User: The target is a jacalin-type lectin domain-containing protein from Tachysurus, possibly a single domain of it.

Target sequence: MTSIREVGGTGGKPFNFNGIETGTLLKRIQVWEGDSQIKAVMVWLTDDRSEQFGVMAGSQREFTFEKDEIFTSLSLWPDEDGTHLGAIKFTTNVGNQFYASMKSGTLQAEVKVDVATGKCIGIQGRSGAAINSFGFIMVKMLSA

Starting minibinder: MLEALFPYGKSLLELGQKERSEEVARDFERNGKEKYPERARNAFLFKMAAAFDEDERRRRAAQ

Computed backbone of the complex, before any changes:
Amino acid sequence: MTSIREVGGTGGKPFNFNGIETGTLLKRIQVWEGDSQIKAVMVWLTDDRSEQFGVMAGSQREFTFEKDEIFTSLSLWPDEDGTHLGAIKFTTNVGNQFYASMKSGTLQAEVKVDVATGKCIGIQGRSGAAINSFGFIMVKMLSA
Amino acid sequence: MLEALFPYGKSLLELGQKERSEEVARDFERNGKEKYPERARNAFLFKMAAAFDEDERRRRAAQ
Repeated sequence: MTSIREVGGTGGKPFNFNGIETGTLLKRIQVWEGDSQIKAVMVWLTDDRSEQFGVMAGSQREFTFEKDEIFTSLSLWPDEDGTHLGAIKFTTNVGNQFYASMKSGTLQAEVKVDVATGKCIGIQGRSGAAINSFGFIMVKMLSA
Repeated sequence: MLEALFPYGKSLLELGQKERSEEVARDFERNGKEKYPERARNAFLFKMAAAFDEDERRRRAAQ
């Protein structure tokens, strides 16, 4: 089973980009930090397919997962008025950390997300001129 | 052999045999690690995970 927690608002067009059919995982993410919201994300899967959502403007942050590196924590924040994604933070099992945030304004309350197995197979959300909503698609355990 | 396993597991769900389908996926997860490349194992497991999610949504929408 999979799980996702989308954070942000309801504007923009829906997107889903995943490695289900190919058995691939999130490999790299780039995030563009705007003044009052996250403007864009670009992700690569382990088969090197990639997609961009939003408009690449503002400051760029990047993270590349090592082989077998998985999430150990994940937080997402809505922006000040809850219409867009405001920030992303995660940590990994090898002690790495990623944080990207809008540059000004006040984030709404932190949304702590259950990372399940820590394996991410894609992203889902809504976008237009910025990232309206965003979540990571996480894999749940099938066996006990 | 692995090419047939996902269609079989999915057909069990379509026939309402969720527990048997889950058993197919669990048995593969336990026993398939050393037989197949990681990407092929993941493709089966991820497709089964998506099929279980779709089946759950269909059952809830039918209520």

Advisor: Every structure and outcome here comes from prediction, and none from measurement.

User: The first round is L45R, in the binder's third helix, where L45 has no steady contact with the target. What happens?

Advisor: The substitution is predicted to impair binding. R45 finds no steady partner either, so contacts don't explain the loss.

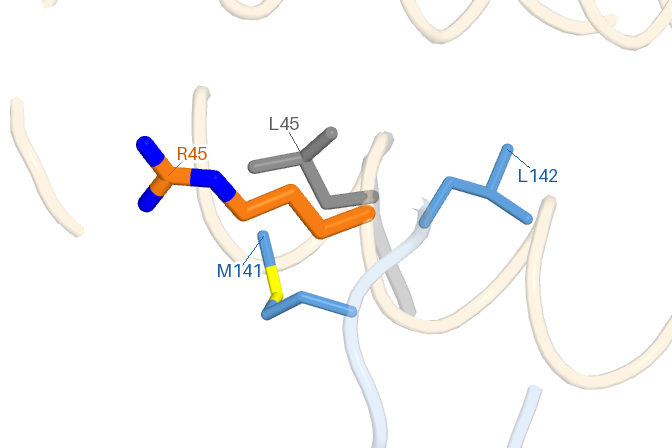
L45R near target M141 and L142, with the old side chain gray, the new one orange and the target blue. In every panel, a dashed line is a polar contact in that particular model; the text goes by what most predictions agree on, which may be fewer bonds.

User: Along that helix, N42 rests against target G23. What does N42K do?

Advisor: The modelled interaction gets much weaker, and the binder has no reliable placement. Glycine lets a partner approach the backbone closely, in a space that may not suit a long, charged lysine.

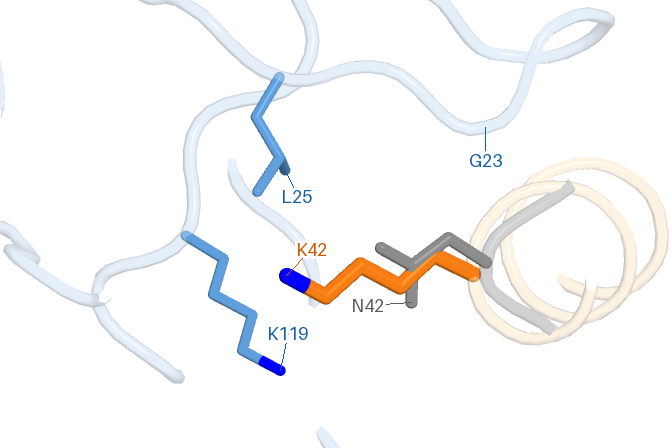
N42K overlaid on the baseline pose, with target G23, L25 and K119.

User: And L45V+F46I? L45 has no lasting partner, while F46 sits against target I20, G23, L25, I121 and V139.

Advisor: The pair is far inferior by the score, and its pose is uncertain. Losing the ring from that hydrophobic patch is the likelier cause, though this round cannot separate the two substitutions.

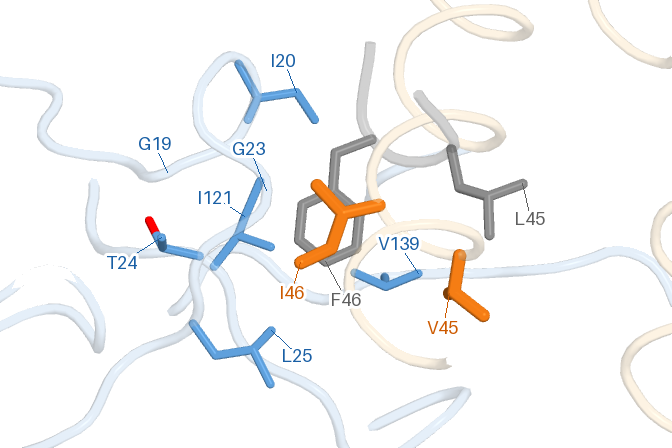
L45V+F46I, with target residues including I20, L25, I121 and V139.

User: What about L45M, at that same noncontacting position?

Advisor: Predicted binding is essentially unchanged. M45 only grazes target M141, and probably serves as a similar hydrophobic stand-in for leucine. The baseline keeps L45.

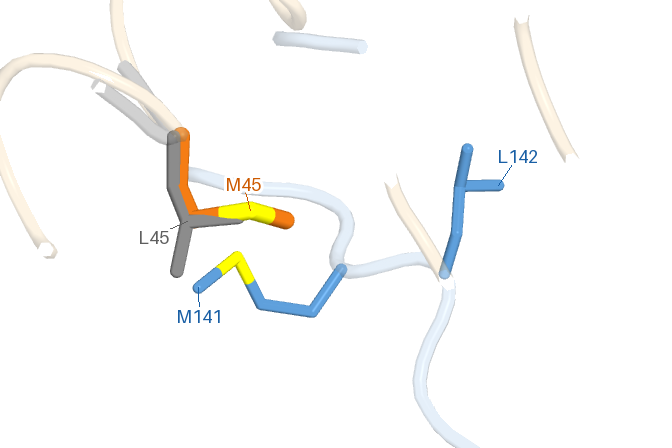
L45M beside target M141 and L142.

User: Next is R39Y+A43L. R39 lies against target G23, T24 and D47 and hydrogen-bonds to the T46 backbone; A43 just brushes target I20 through G23.

Advisor: Together they are predicted to impair binding severely, leaving no dependable pose. Tyrosine may fail to reproduce arginine's backbone bond, leucine may crowd the target loop, or both.

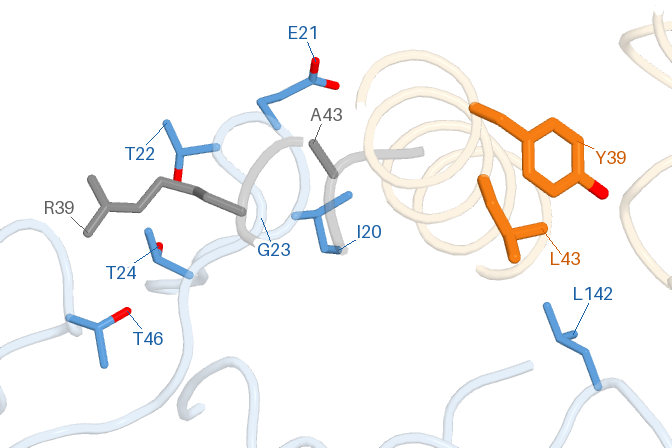
R39Y+A43L overlaid on the baseline pose, with target I20 through T24 and T46.

User: How does R39K+F46A fare, changing both that backbone-bonding arginine and the ring on the hydrophobic patch?

Advisor: Far worse by the score, with no trustworthy placement. Lysine keeps the charge but offers fewer hydrogen-bonding options, and alanine would leave the patch largely uncovered. Either could be responsible.

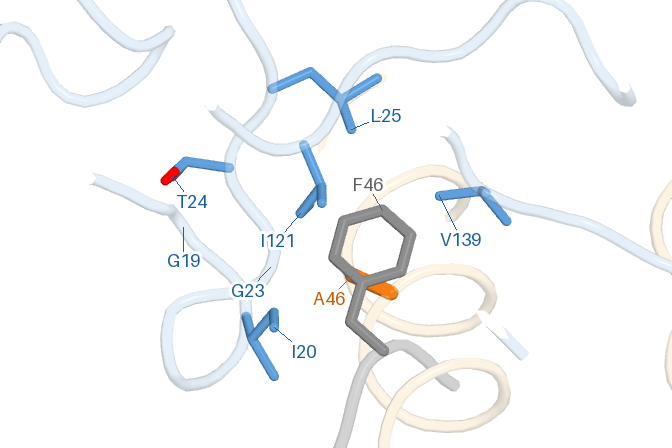
F46A, with target residues including I20, L25, I121 and V139.

User: Farther along, D53 touches target M1 and T2, hydrogen-bonding to T2's backbone and side chain. What comes of D53Y?

Advisor: The modelled interaction weakens sharply and the pose becomes unreliable. A bulky tyrosine probably cannot mimic the compact carboxylate that accepts those bonds.

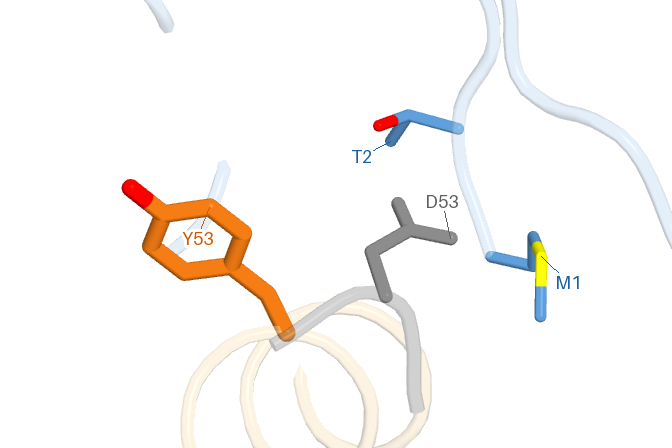
D53Y beside target M1 and T2.

User: M1S+P7R changes the binder's own first residue and a proline in its first helix. Neither steadily touches the target. What is the result?

Advisor: The pair is predicted to improve binding and enters the baseline. S1 and R7 make no steady target contacts either. Removing proline might stabilize the helix, but neither substitution is tested alone.

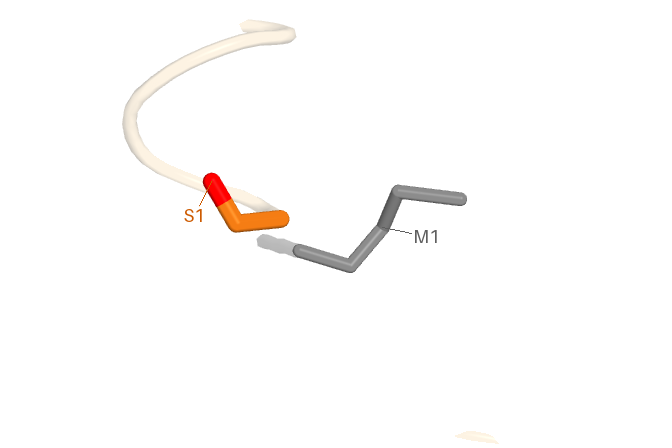
The binder's M1S substitution, with no target residue close enough to draw.

User: Then comes G32S+A49L. G32, in the second helix, has no steady target contact, and A49, in the third, touches target M1.

Advisor: The modelled interaction gets stronger, and both are carried forward. L49 reaches target L142 as well as M1, and binder R26 gains contact with target S143. S32 stays out of the interface. Extra hydrophobic packing is a plausible reason, though replacing a flexible glycine may also help.

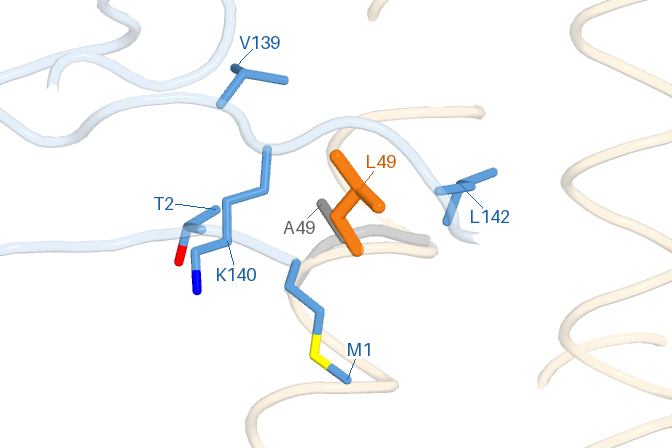
A49L, with target M1, T2, V139, K140 and L142.

User: What about R39H+F52W? R39 now contacts target T24, D47 and the T46 backbone, while F52 lies against target M1 and L142.

Advisor: This is far inferior to the baseline by the score. H39 merely skims target T22 and G23, without the backbone bond, and W52 keeps L142 but loses M1. Histidine seems too short for arginine's role, but tryptophan may share the blame.

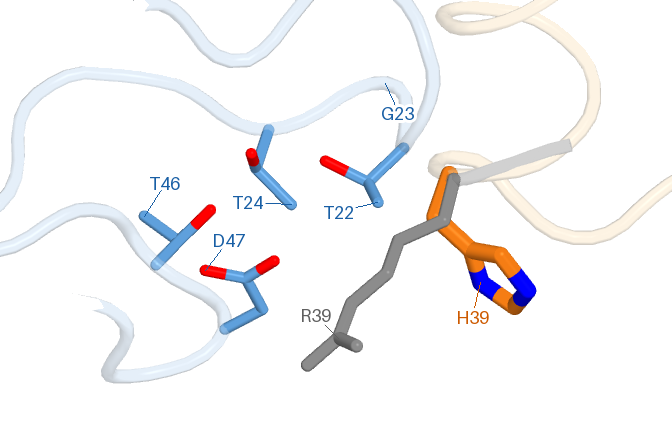
R39H, with target T22, G23, T24, T46 and D47.

User: L49E puts a charge where leucine meets target M1 and L142. How does it compare?

Advisor: It scores about level, so L49 stays. E49 contacts target M1, V139, K140 and M141, hydrogen-bonding to the backbones of the last two. Elsewhere, binder E29 bonds to the target's S143 backbone as R26 loses its packing there, F46 gains target L142, and F52 trades it for M141. The new polar bonds may offset lost hydrophobic packing.

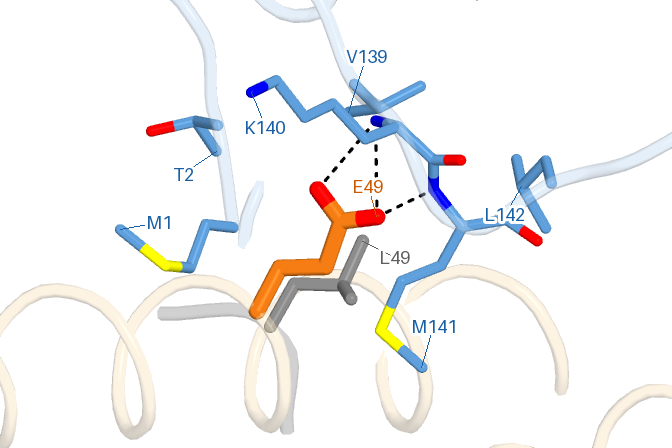
L49E, with target residues including M1, V139, K140 and M141.

User: And R39M+F46I, replacing the arginine at the target's T46 backbone and the ring by its I20 and L25?

Advisor: Predicted binding falls steeply, and no convincing pose emerges. Methionine cannot donate arginine's hydrogen bond, and isoleucine lacks the broad ring; their separate costs are unresolved here.

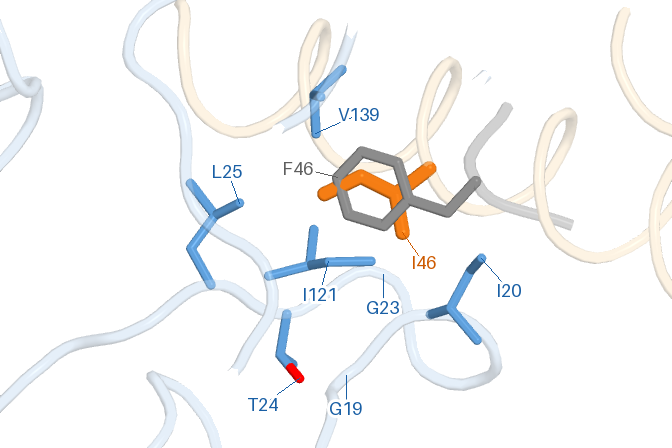
F46I, with target residues including I20, G23, L25 and V139.

User: What does L49V do to the leucine site between target M1 and L142?

Advisor: The modelled interaction gets weaker. V49 touches target M1 and T2 but misses L142. Since glutamate is tolerated, reach or helix preference may matter more than hydrophobicity alone, and valine is short and branched near the backbone.

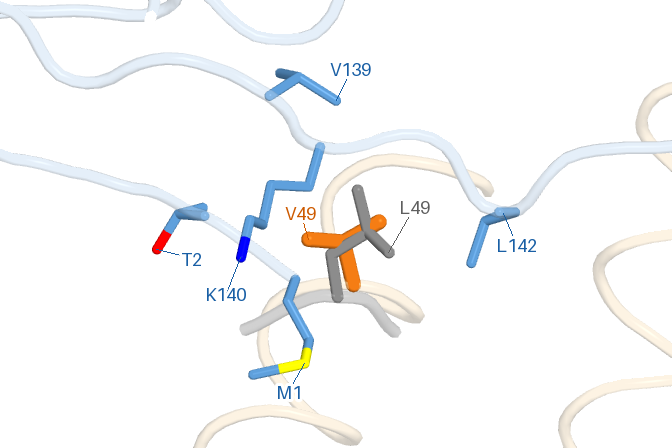
L49V, with target residues including M1, T2 and L142.

User: F46L+L49I keeps both positions hydrophobic, one on the patch around target I20, the other by target M1 and L142. What follows?

Advisor: It is predicted to impair binding greatly, and the binder's placement is uncertain. Leucine may cover the patch poorly, while isoleucine shares valine's branching. Neither effect is isolated.

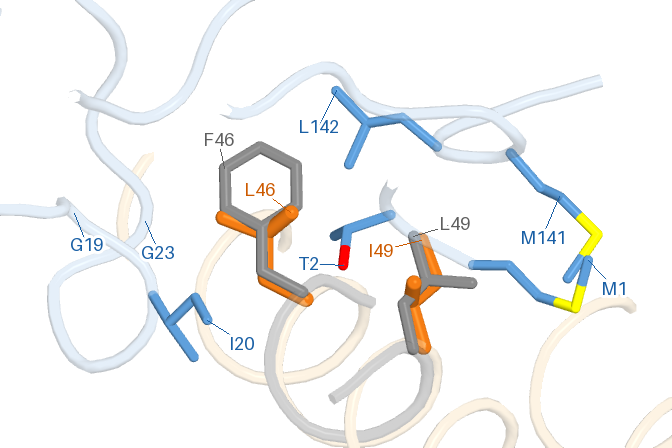
F46L+L49I, with target residues including M1, I20, G23 and L142.

User: What about F46I alone, where the ring meets target I20, G23, L25, I121 and V139?

Advisor: By the score it is far inferior, again without a reliable pose. This substitution could therefore account for the losses in both earlier pairs containing it. The patch appears to need phenylalanine's size and flat shape.

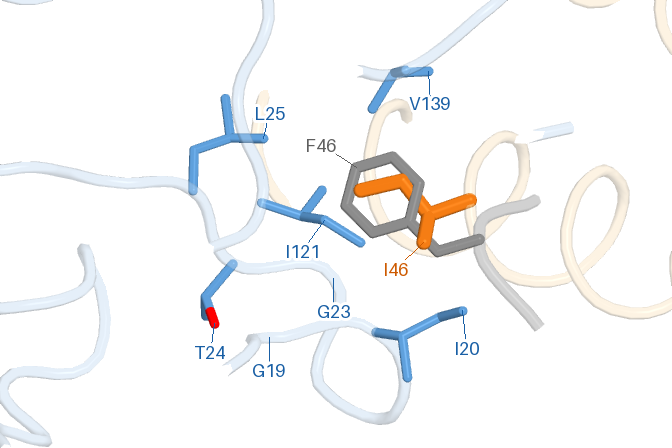
F46I by itself, with target residues including I20, L25, I121 and V139.

User: R26K+D53E preserves both charges. R26, in the second helix, contacts target L142, S143 and A144 and bonds to the S143 backbone; D53 touches target M1 and bonds to T2. How does it do?

Advisor: The modelled interaction becomes much weaker. K26 retains only L142, while E53 bonds to T2's side chain but loses its backbone and M1. Binder E29 gains contact with target M141 and bonds to S143, evidently without compensating. Geometry seems to matter beyond charge, at one site or both.

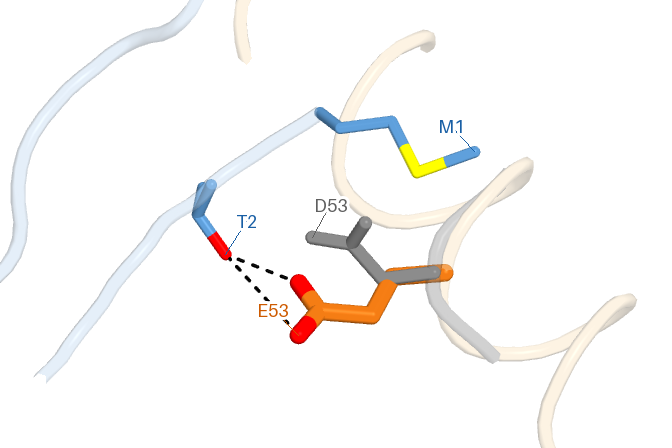
D53E beside target M1 and T2.

User: Also in the second helix, A25 only brushes target L142. What does A25Y bring?

Advisor: It is predicted to improve binding and joins the baseline. Y25 packs against target L142, as binder E22 now does, although R26 loses its packing on S143. The ring probably buries more of that leucine than alanine can.

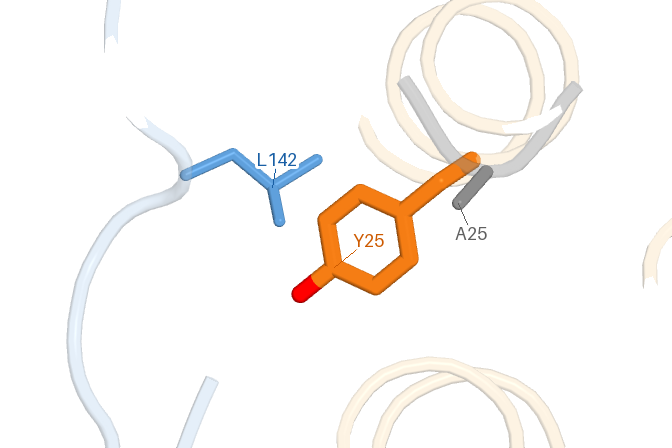
A25Y beside target L142.

User: And A50M+D53M? A50 sits against target I20, and D53 holds its contacts with target M1 and T2.

Advisor: The pair scores far below the baseline and has no dependable pose. M53 would forfeit the carboxylate's bonds, and M50 may be too large beside I20, but the effects cannot be separated.

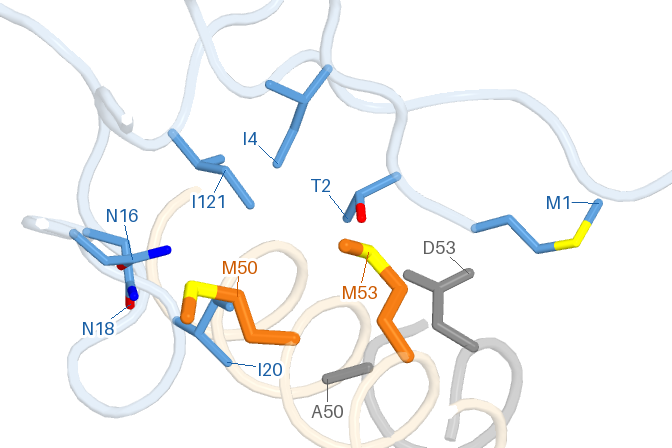
A50M+D53M overlaid on the baseline pose, with target residues including M1, T2 and I20.

User: Which design comes out best overall?

Advisor: The one carrying M1S+P7R+A25Y+G32S+A49L. It is far superior to the start by the score, and its interface is predicted with confidence.

Final sequence: SLEALFRYGKSLLELGQKERSEEVYRDFERNSKEKYPERARNAFLFKMLAAFDEDERRRRAAQ

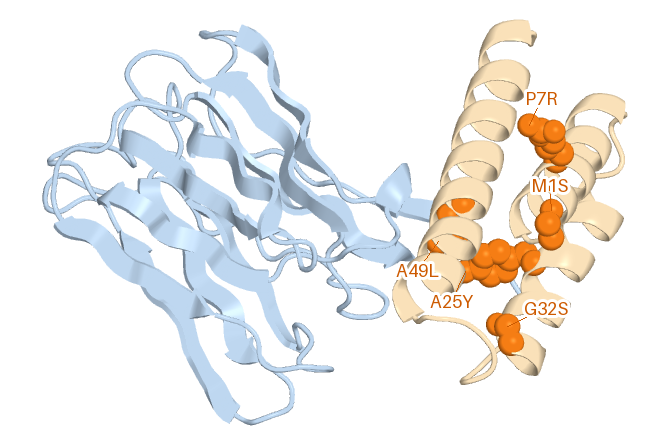
The final complex, with the target pale blue, the binder pale orange and the substituted side chains as orange spheres.

User: What does this target want from a binder?

Advisor: The predictions favor phenylalanine at binder position 46, covering target I20, G23, L25, I121 and V139. They also favor compact polar residues at 42 and 53: asparagine against target G23, and aspartate bonding to T2. Arginines at 39 and 26 bond to the target's T46 and S143 backbones, though both are only ever replaced alongside another substitution.

Around target M1 and L142, the preferred set is Y25, F52 and a longer side chain at 49, either leucine or glutamate. In the final model L49 meets M1, while both rings meet L142. Binder A50 and K47 rest against target I20, and E38 forms a salt bridge with target K67, close to the like-charged D68.

The predictions argue against F46I, N42K, D53Y, L49V and L45R, each unfavorable alone, and against assuming that matching charge or hydrophobicity makes a substitution safe.